Antibody variants against a DUF4440 domain-containing protein

The target is a DUF4440 domain-containing protein from Bacillaceae: MTYDYQELNDLLANDFLEFGSSGNSYDKKAQLYAVSNRTTTNNSIQFTVTDFNIKLLASYVLLATYRTYRHNDSKLALRSSIWKLNEGKWQMIFHQGTPTT

The starting antibody Fv, with VH and VL each numbered sequentially, is: VH: EVQLVESGGGLVQPGGSLRLSCAASGFTSSFYVMHWVRQAPGKGLEWVASIFPFFNYPSYADSVKGRFTISADTSKNTAYLQMNSLRAEDTAVYYCARTSPGVFLPGMAYWGQGTLVTVSS VL: DIQMTQSPSSLSASVGDRVTITCRASQSTGYLLAWYQQKPGKAPKLLIYSGSYLQSGVPSRFSGSRSGTDFTLTISSLQPEDFATYYCQQMDVLPDYRITFGQGTKVEIK

Backbone model:
Amino acid sequence: MTYDYQELNDLLANDFLEFGSSGNSYDKKAQLYAVSNRTTTNNSIQFTVTDFNIKLLASYVLLATYRTYRHNDSKLALRSSIWKLNEGKWQMIFHQGTPTT
Amino acid sequence: EVQLVESGGGLVQPGGSLRLSCAASGFTSSFYVMHWVRQAPGKGLEWVASIFPFFNYPSYADSVKGRFTISADTSKNTAYLQMNSLRAEDTAVYYCARTSPGVFLPGMAYWGQGTLVTVSS
Amino acid sequence: DIQMTQSPSSLSASVGDRVTITCRASQSTGYLLAWYQQKPGKAPKLLIYSGSYLQSGVPSRFSGSRSGTDFTLTISSLQPEDFATYYCQQMDVLPDYRITFGQGTKVEIK
């Protein structure tokens, strides 16, 4: 699973904030920088997703919650994302990964 | 140009199985939702199933839960609908459809032309 | 499950008329609604997404609006090519992701 720069730029809100499962914080600029520096078509990251749920928090705001198992390194995490409707498109304004044991 | 092509429809007896395929071309993104929507002769549209390939998360209409399985092979840009224990009321034209980029857009911007499934003795 | 009640089930109108089709959700869905046009023997075509946003290539005479749980598709000046069946479609997120179509509105031109 890979993103190119333009796809990620379209999916992330300008005020995007991520608290990564490693404990680090990232913004949209950091995510775009990481994609720009990736080697092309490297290994796909594979996730198994369970317990996916969406809640409508407001007419233009969604909360997505789910659980991931990352096959590359067997990492388990709980995940949350907040999505906002901006000019007809849903963009992610927040993402948090919380590692589990 | 974006294109969706369904295949795998046909005549099948009640209790039988079919597997539908939806081949997508002209897309570069893995961040989309693929849908199956059916329409019985002379009737309205009925949602059947969806898959979020990014999340590997399928969803089903109550009428097909336990009988149908949606899946996707992102390396081939193809979605599938495995239909088991088919009933006469499953007779319909089956469309595949896809959102524009954006996981939660309630709009299916791209549609195939449909494949007919007939369930009859 | 969210129920969608689309009205009217059919209507007849003249070229140039203003046509209004209503879709009522049994509970609030925010802007998680779309509108489609379908002509006989063809796949549906997306007109309006996210409640009120016009899909690319769709004429500006089509518009969508929301008041509470009531969603409205308006055709400001009906054209001969607008003879079709129209469907609303909603996304529900409880308990799971789910999509529901309205029953359809057949628009016939007098």

Every structure and outcome here comes from computational prediction, and none has been measured in a laboratory.

1. VH P58I, in CDR-H2, gives a better predicted binder than the starting design. Neither proline nor isoleucine keeps a consistent contact with the target. Nearby, VH Asn56 gains a hydrogen bond to the backbone of target Val49, while VH Phe104 loses its packing against target Ile54 and Leu62. Proline restricts the backbone, so replacing it may let the loop settle differently. This variant becomes the template, the design on which further mutations are made.

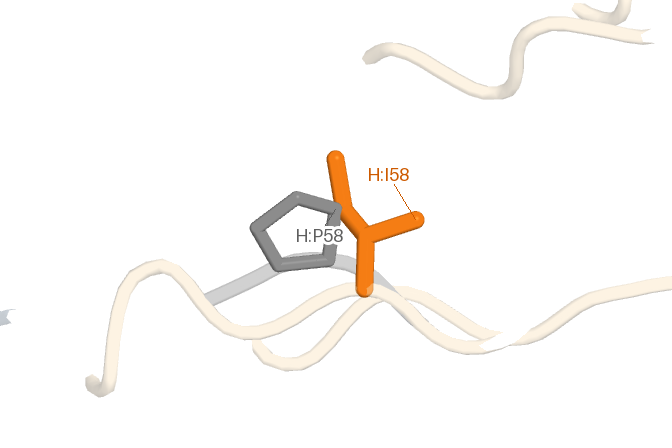
VH P58I is shown with the old side chain gray and the new one orange; target residues, blue in close-ups, are too distant to appear here. In every panel, a dashed line is a polar contact in that particular model; only those that persist from model to model count as bonds in the text.

2. With VH F55I, in CDR-H2, predicted binding is weaker than for the template. The phenylalanine lies against target Val49, Phe52 and Tyr66. Isoleucine keeps only Val49, with which it also forms a backbone-to-backbone hydrogen bond. The VH Asn56 hydrogen bond disappears, as does the contact of VH Phe31 with target Trp83. A shorter, branched side chain probably cannot reach across this aromatic patch, and VH Phe55 stays.

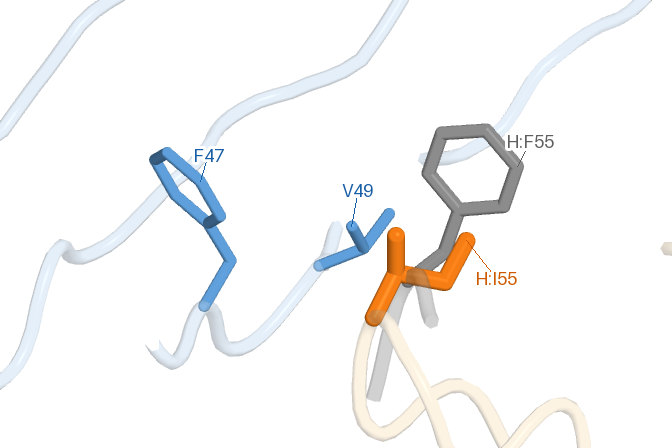
VH F55I is shown near target Phe47 and Val49, with the old binder laid onto the new pose.

3. VH F52Y, also in CDR-H2, is disfavored by the calculation. The original ring rests on target Phe52, whereas tyrosine finds no lasting partner. VH Phe55 also leaves target Phe52, VH Phe31 leaves target Trp83, and the VH Asn56 hydrogen bond is lost. The added hydroxyl may be too bulky or too polar for this nonpolar cluster. The template keeps phenylalanine.

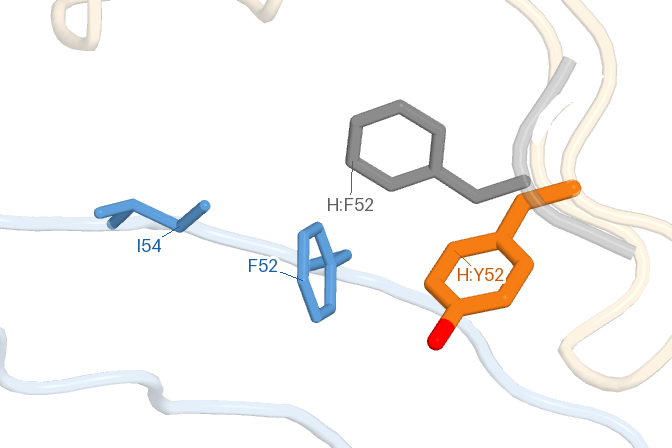
VH F52Y appears beside target Phe52 and Ile54.

4. VL L32I, in CDR-L1, leaves predicted binding about the same. Leucine touches target Leu62 and Trp90, and isoleucine retains only Trp90. VH Phe104 picks up Leu62, while VL Tyr31 loses target Tyr60. Exchanging these similar hydrophobic side chains seems to redistribute the packing without a net gain, and the mutation is not kept.

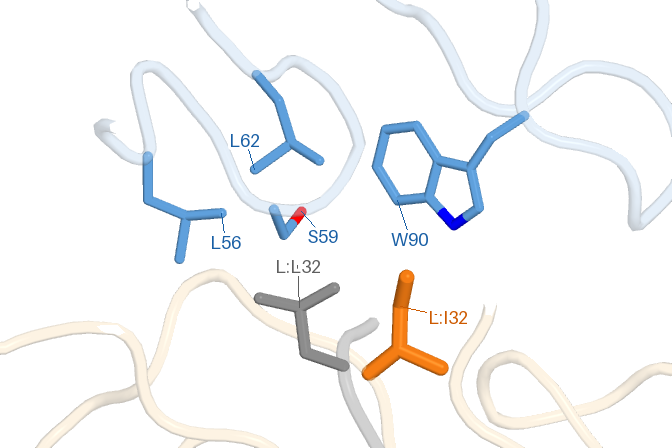
VL L32I is drawn with target Leu56, Ser59, Leu62 and Trp90.

5. VL L32R, at the same position, makes a much poorer predicted binder. The calculation cannot place this variant reliably on the target, so its contacts cannot be interpreted. A plausible inference is that a long, charged side chain is poorly suited to the hydrophobic surface of target Leu62 and Trp90, in a position that accepts leucine or isoleucine. VL Leu32 remains.

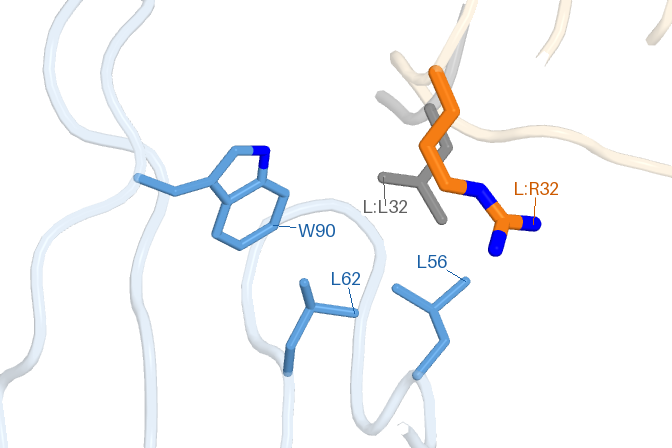
VL R32 and the leucine it replaces in L32R are shown with target Leu56, Leu62 and Trp90.

6. VL Y53V, in CDR-L2, is computed to be unfavorable. Tyrosine covers Glu87 and Gly88 in a target loop, but valine reaches only Gly88. The hydrogen bond from VH Asn56 to target Val49 is also lost. A broad ring can lie along a loop in a way that a small branched group cannot, which may explain the difference. The template is unchanged.

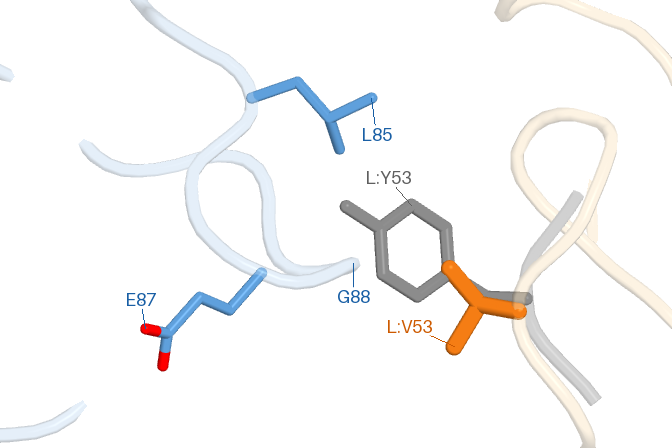
VL Y53V is shown alongside target Leu85, Glu87 and Gly88.

7. The calculation is indifferent to VL S28Y, in CDR-L1. Serine only grazes target Leu56, while tyrosine packs against target Ser59 and forms a hydrogen bond with it. Elsewhere, VH Phe31 loses target Tyr3. The gain and loss may cancel, or the new bond may be worth little more than the bonds to water that it replaces. Serine is retained.

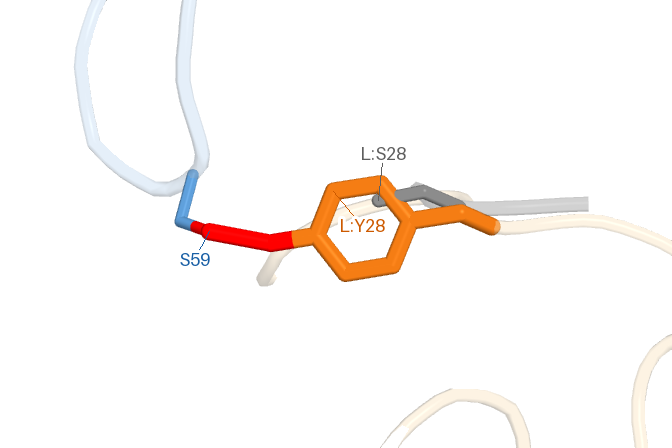
VL S28Y appears with target Ser59.

8. VH L105N, in CDR-H3, is computed to be roughly neutral. Leucine sits against target Leu62, whereas asparagine makes only marginal contact with target Trp90. The neighboring VH Phe104 gains packing on target Ile54 and Leu62, along with a hydrogen bond from its backbone to Trp90. The loop thus appears able to compensate for the missing leucine. The mutation is not carried forward.

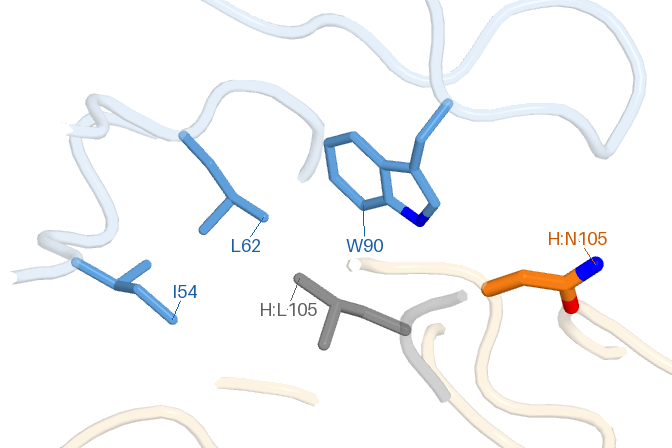
VH L105N is drawn near target Ile54, Leu62 and Trp90.

9. VH F52M is about as good a predicted binder as the template. Methionine preserves the contact that phenylalanine makes with target Phe52. VH Phe104 gains target Phe52, Ile54 and Leu62, while VH Phe31 loses target Trp83. Taken with the tyrosine variant, this suggests that a nonpolar fit matters more here than an aromatic ring. VH Phe52 stays in the template.

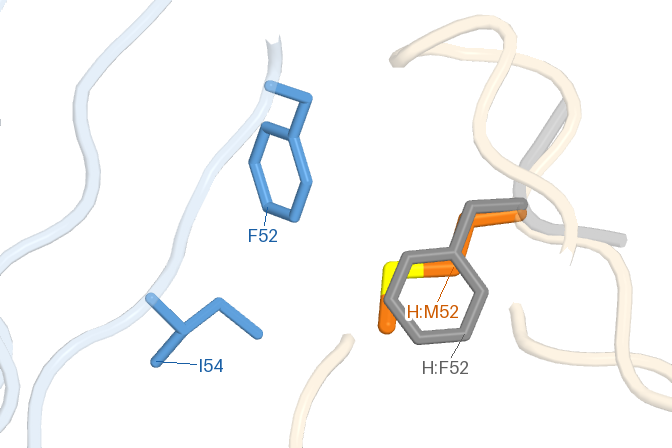
VH F52M is shown with target Phe52 and Ile54.

10. With VL L94Q, in CDR-L3, predicted binding is stronger. Both leucine and glutamine merely brush target Ile54 and Lys55, so the contacts do not explain the result. One possibility is that a polar amide suits this lightly packed position better than a hydrophobic group does. The mutation joins VH P58I in the template.

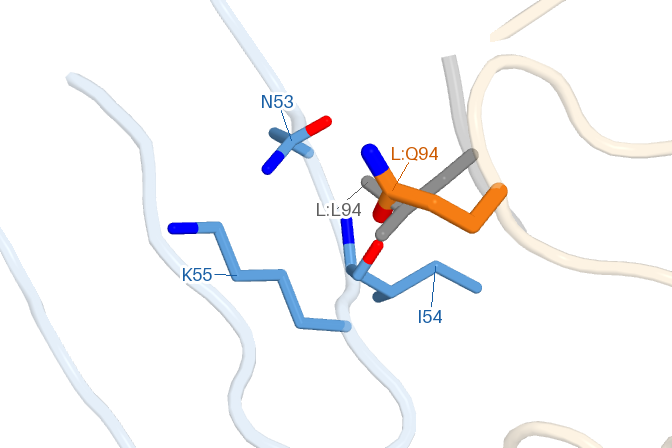
VL L94Q appears beside target Asn53, Ile54 and Lys55.

11. VL S50E, in CDR-L2, is a poorer predicted binder than the new template. Glutamate keeps serine's contact with target Leu85 and adds a hydrogen bond to target Trp90, and VH Ser30 gains hydrogen bonding to target Glu7. These additions do not account for the outcome. Removing water from a carboxylate beside leucine and tryptophan may cost more than the new bonds return. VL Ser50 is kept.

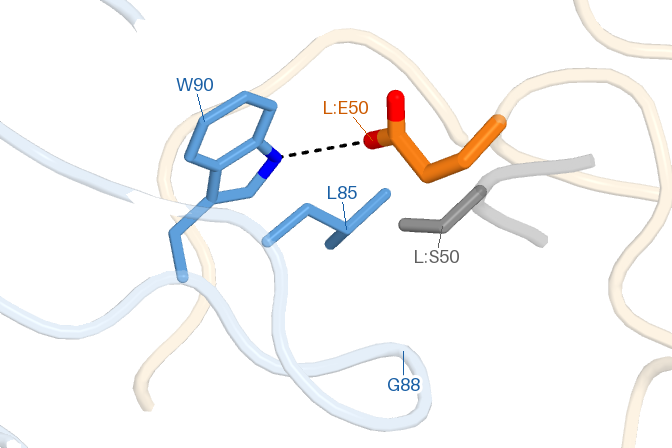
VL S50E is drawn with target Leu85, Gly88 and Trp90.

12. The calculation disfavors VH F31A, in CDR-H1. In this template the phenylalanine bridges Leu11 on a target helix and Trp83 on a target strand. Alanine loses both and touches target Tyr3 instead. Its methyl group is presumably too small to fill the hydrophobic space occupied by the ring, and the mutation is dropped.

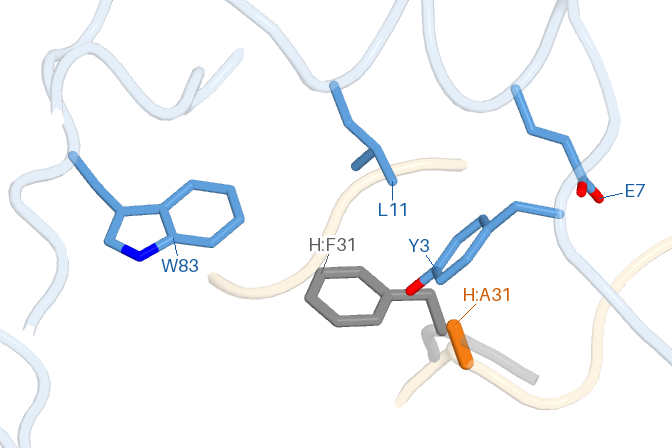
VH F31A is shown among target Tyr3, Glu7, Leu11 and Trp83.

13. VH Y57V, in CDR-H2, weakens predicted binding. Tyrosine and valine both contact target Phe52, so no change of partner explains the difference. The tyrosine ring may offer a broader or better oriented surface to the target's ring than valine can. The template retains VH Tyr57.

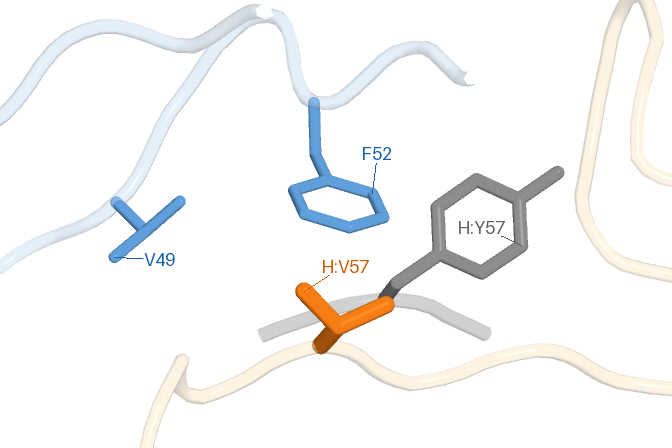
VH Y57V appears near target Val49 and Phe52.

14. VH G102Q, in CDR-H3, is computed to be favorable. Glycine scarcely reaches target Leu11. Glutamine packs against target Asp10 and Lys89, hydrogen bonds to the backbone of Asp10, and pairs its own backbone with that of target Trp90. The VH Leu105 backbone also gains a hydrogen bond to Trp90, and VL Ser50 now touches target Gly88. The long, neutral side chain seems to span a gap and help fasten the loop to both helix and strand. This variant becomes the template.

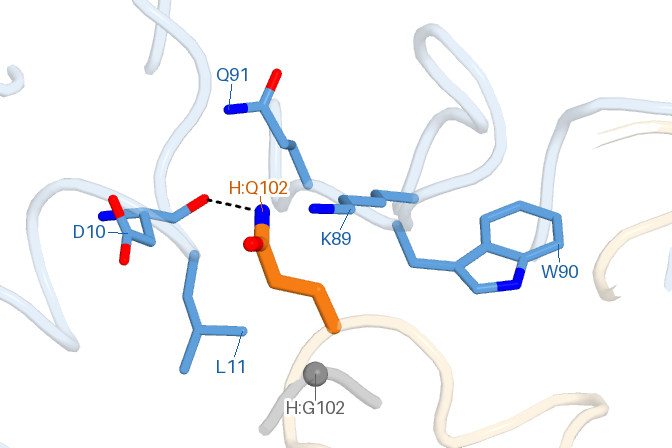
VH G102Q is drawn with target Asp10, Leu11, Lys89, Trp90 and Gln91.

15. With VH F31L, predicted binding is much weaker. Phenylalanine here contacts target Tyr3, Leu11 and Trp83, while leucine holds only Leu11. VH Gln102 also loses its interactions with target Asp10 and its backbone bond to target Trp90. New contacts, from VH Phe52 to target Phe52 and from VL Tyr31 and Arg66 to target Ser59, do not make up the loss. Since alanine and leucine both fall short, the size and flat shape of the ring probably matter, and it may also support the placement of CDR-H3. VH Phe31 stays.

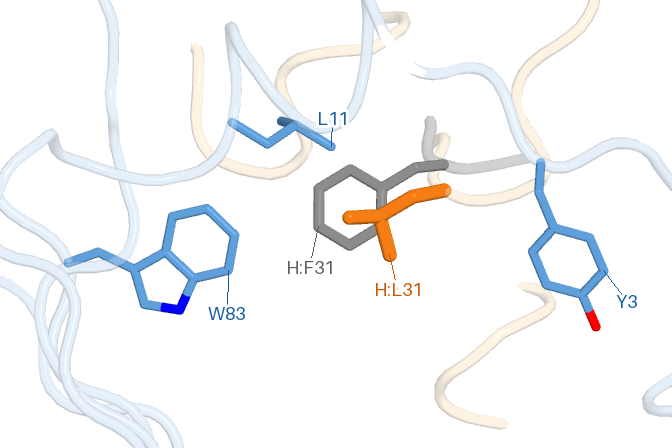
VH F31L is shown beside target Tyr3, Leu11 and Trp83.

16. VL Y53H is disfavored by the calculation. Tyrosine lies along target Glu87 and Gly88, but histidine maintains no contact with the target. Farther away, VH Phe31 loses target Tyr3 and Leu11, and VH Gln102 loses its hydrogen bond to target Asp10. As with valine, the smaller side chain seems unable to cover this loop, even though histidine is aromatic. Tyrosine is retained.

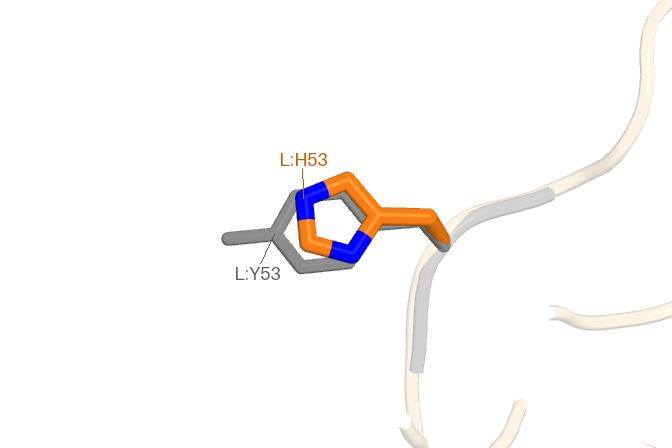
VL Y53H is shown with the old binder laid onto the new pose and no target residue near enough to draw.

17. VL T29I, in CDR-L1, makes little difference to predicted binding. Threonine and isoleucine both just skim target Leu56, although the framework residue VL Arg66 gains a hydrogen bond to target Ser59. The position is probably too peripheral for added hydrophobicity to help, and the mutation is not adopted.

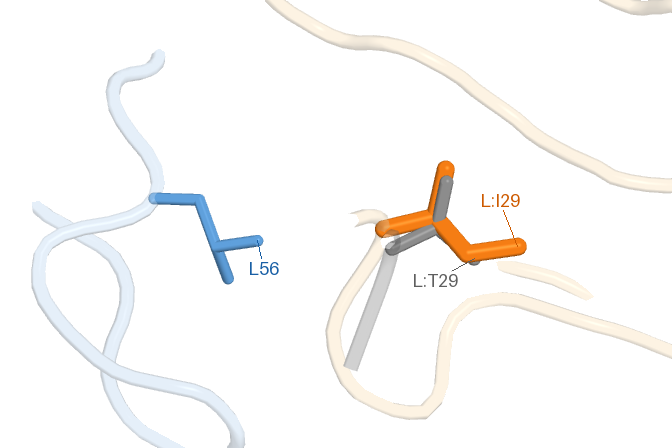
VL T29I appears with target Leu56.

The best design overall is variant 14, which carries VH P58I, VH G102Q and VL L94Q. It is a far better predicted binder than the starting design, although confidence in its modelled interface is only moderate.

Its sequence is: VH: EVQLVESGGGLVQPGGSLRLSCAASGFTSSFYVMHWVRQAPGKGLEWVASIFPFFNYISYADSVKGRFTISADTSKNTAYLQMNSLRAEDTAVYYCARTSPQVFLPGMAYWGQGTLVTVSS VL: DIQMTQSPSSLSASVGDRVTITCRASQSTGYLLAWYQQKPGKAPKLLIYSGSYLQSGVPSRFSGSRSGTDFTLTISSLQPEDFATYYCQQMDVQPDYRITFGQGTKVEIK

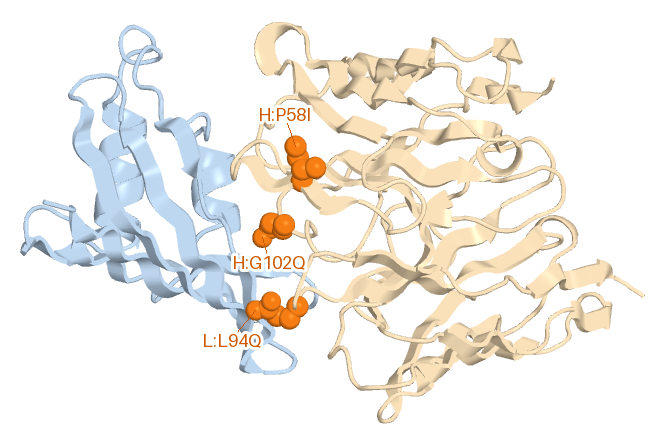
The whole final complex is shown with the target pale blue, the binder pale orange, and the side chains that differ from the start as orange spheres.

Against this target, the predictions favor large aromatic side chains at the main packing sites. VH Phe31 meets target Tyr3, Leu11 and Trp83, VH Phe55 and Tyr57 gather around target Phe52, and VL Tyr53 covers target Glu87 and Gly88. Some nonpolar substitution is tolerated at VH 52, which accepts methionine, and at VL 32, which accepts isoleucine.

Around these sites, the predictions favor glutamine at VH 102, where it bonds to the target backbone, and at VL 94, which in the final model hydrogen bonds to the backbone of target Ile54 and rests against target Lys55. They also prefer isoleucine to proline at VH 58, probably through an indirect effect on the loop. They argue against shrinking the aromatic anchors, adding a ring hydroxyl at VH 52, or placing a charge near target Trp90 with arginine at VL 32 or glutamate at VL 50.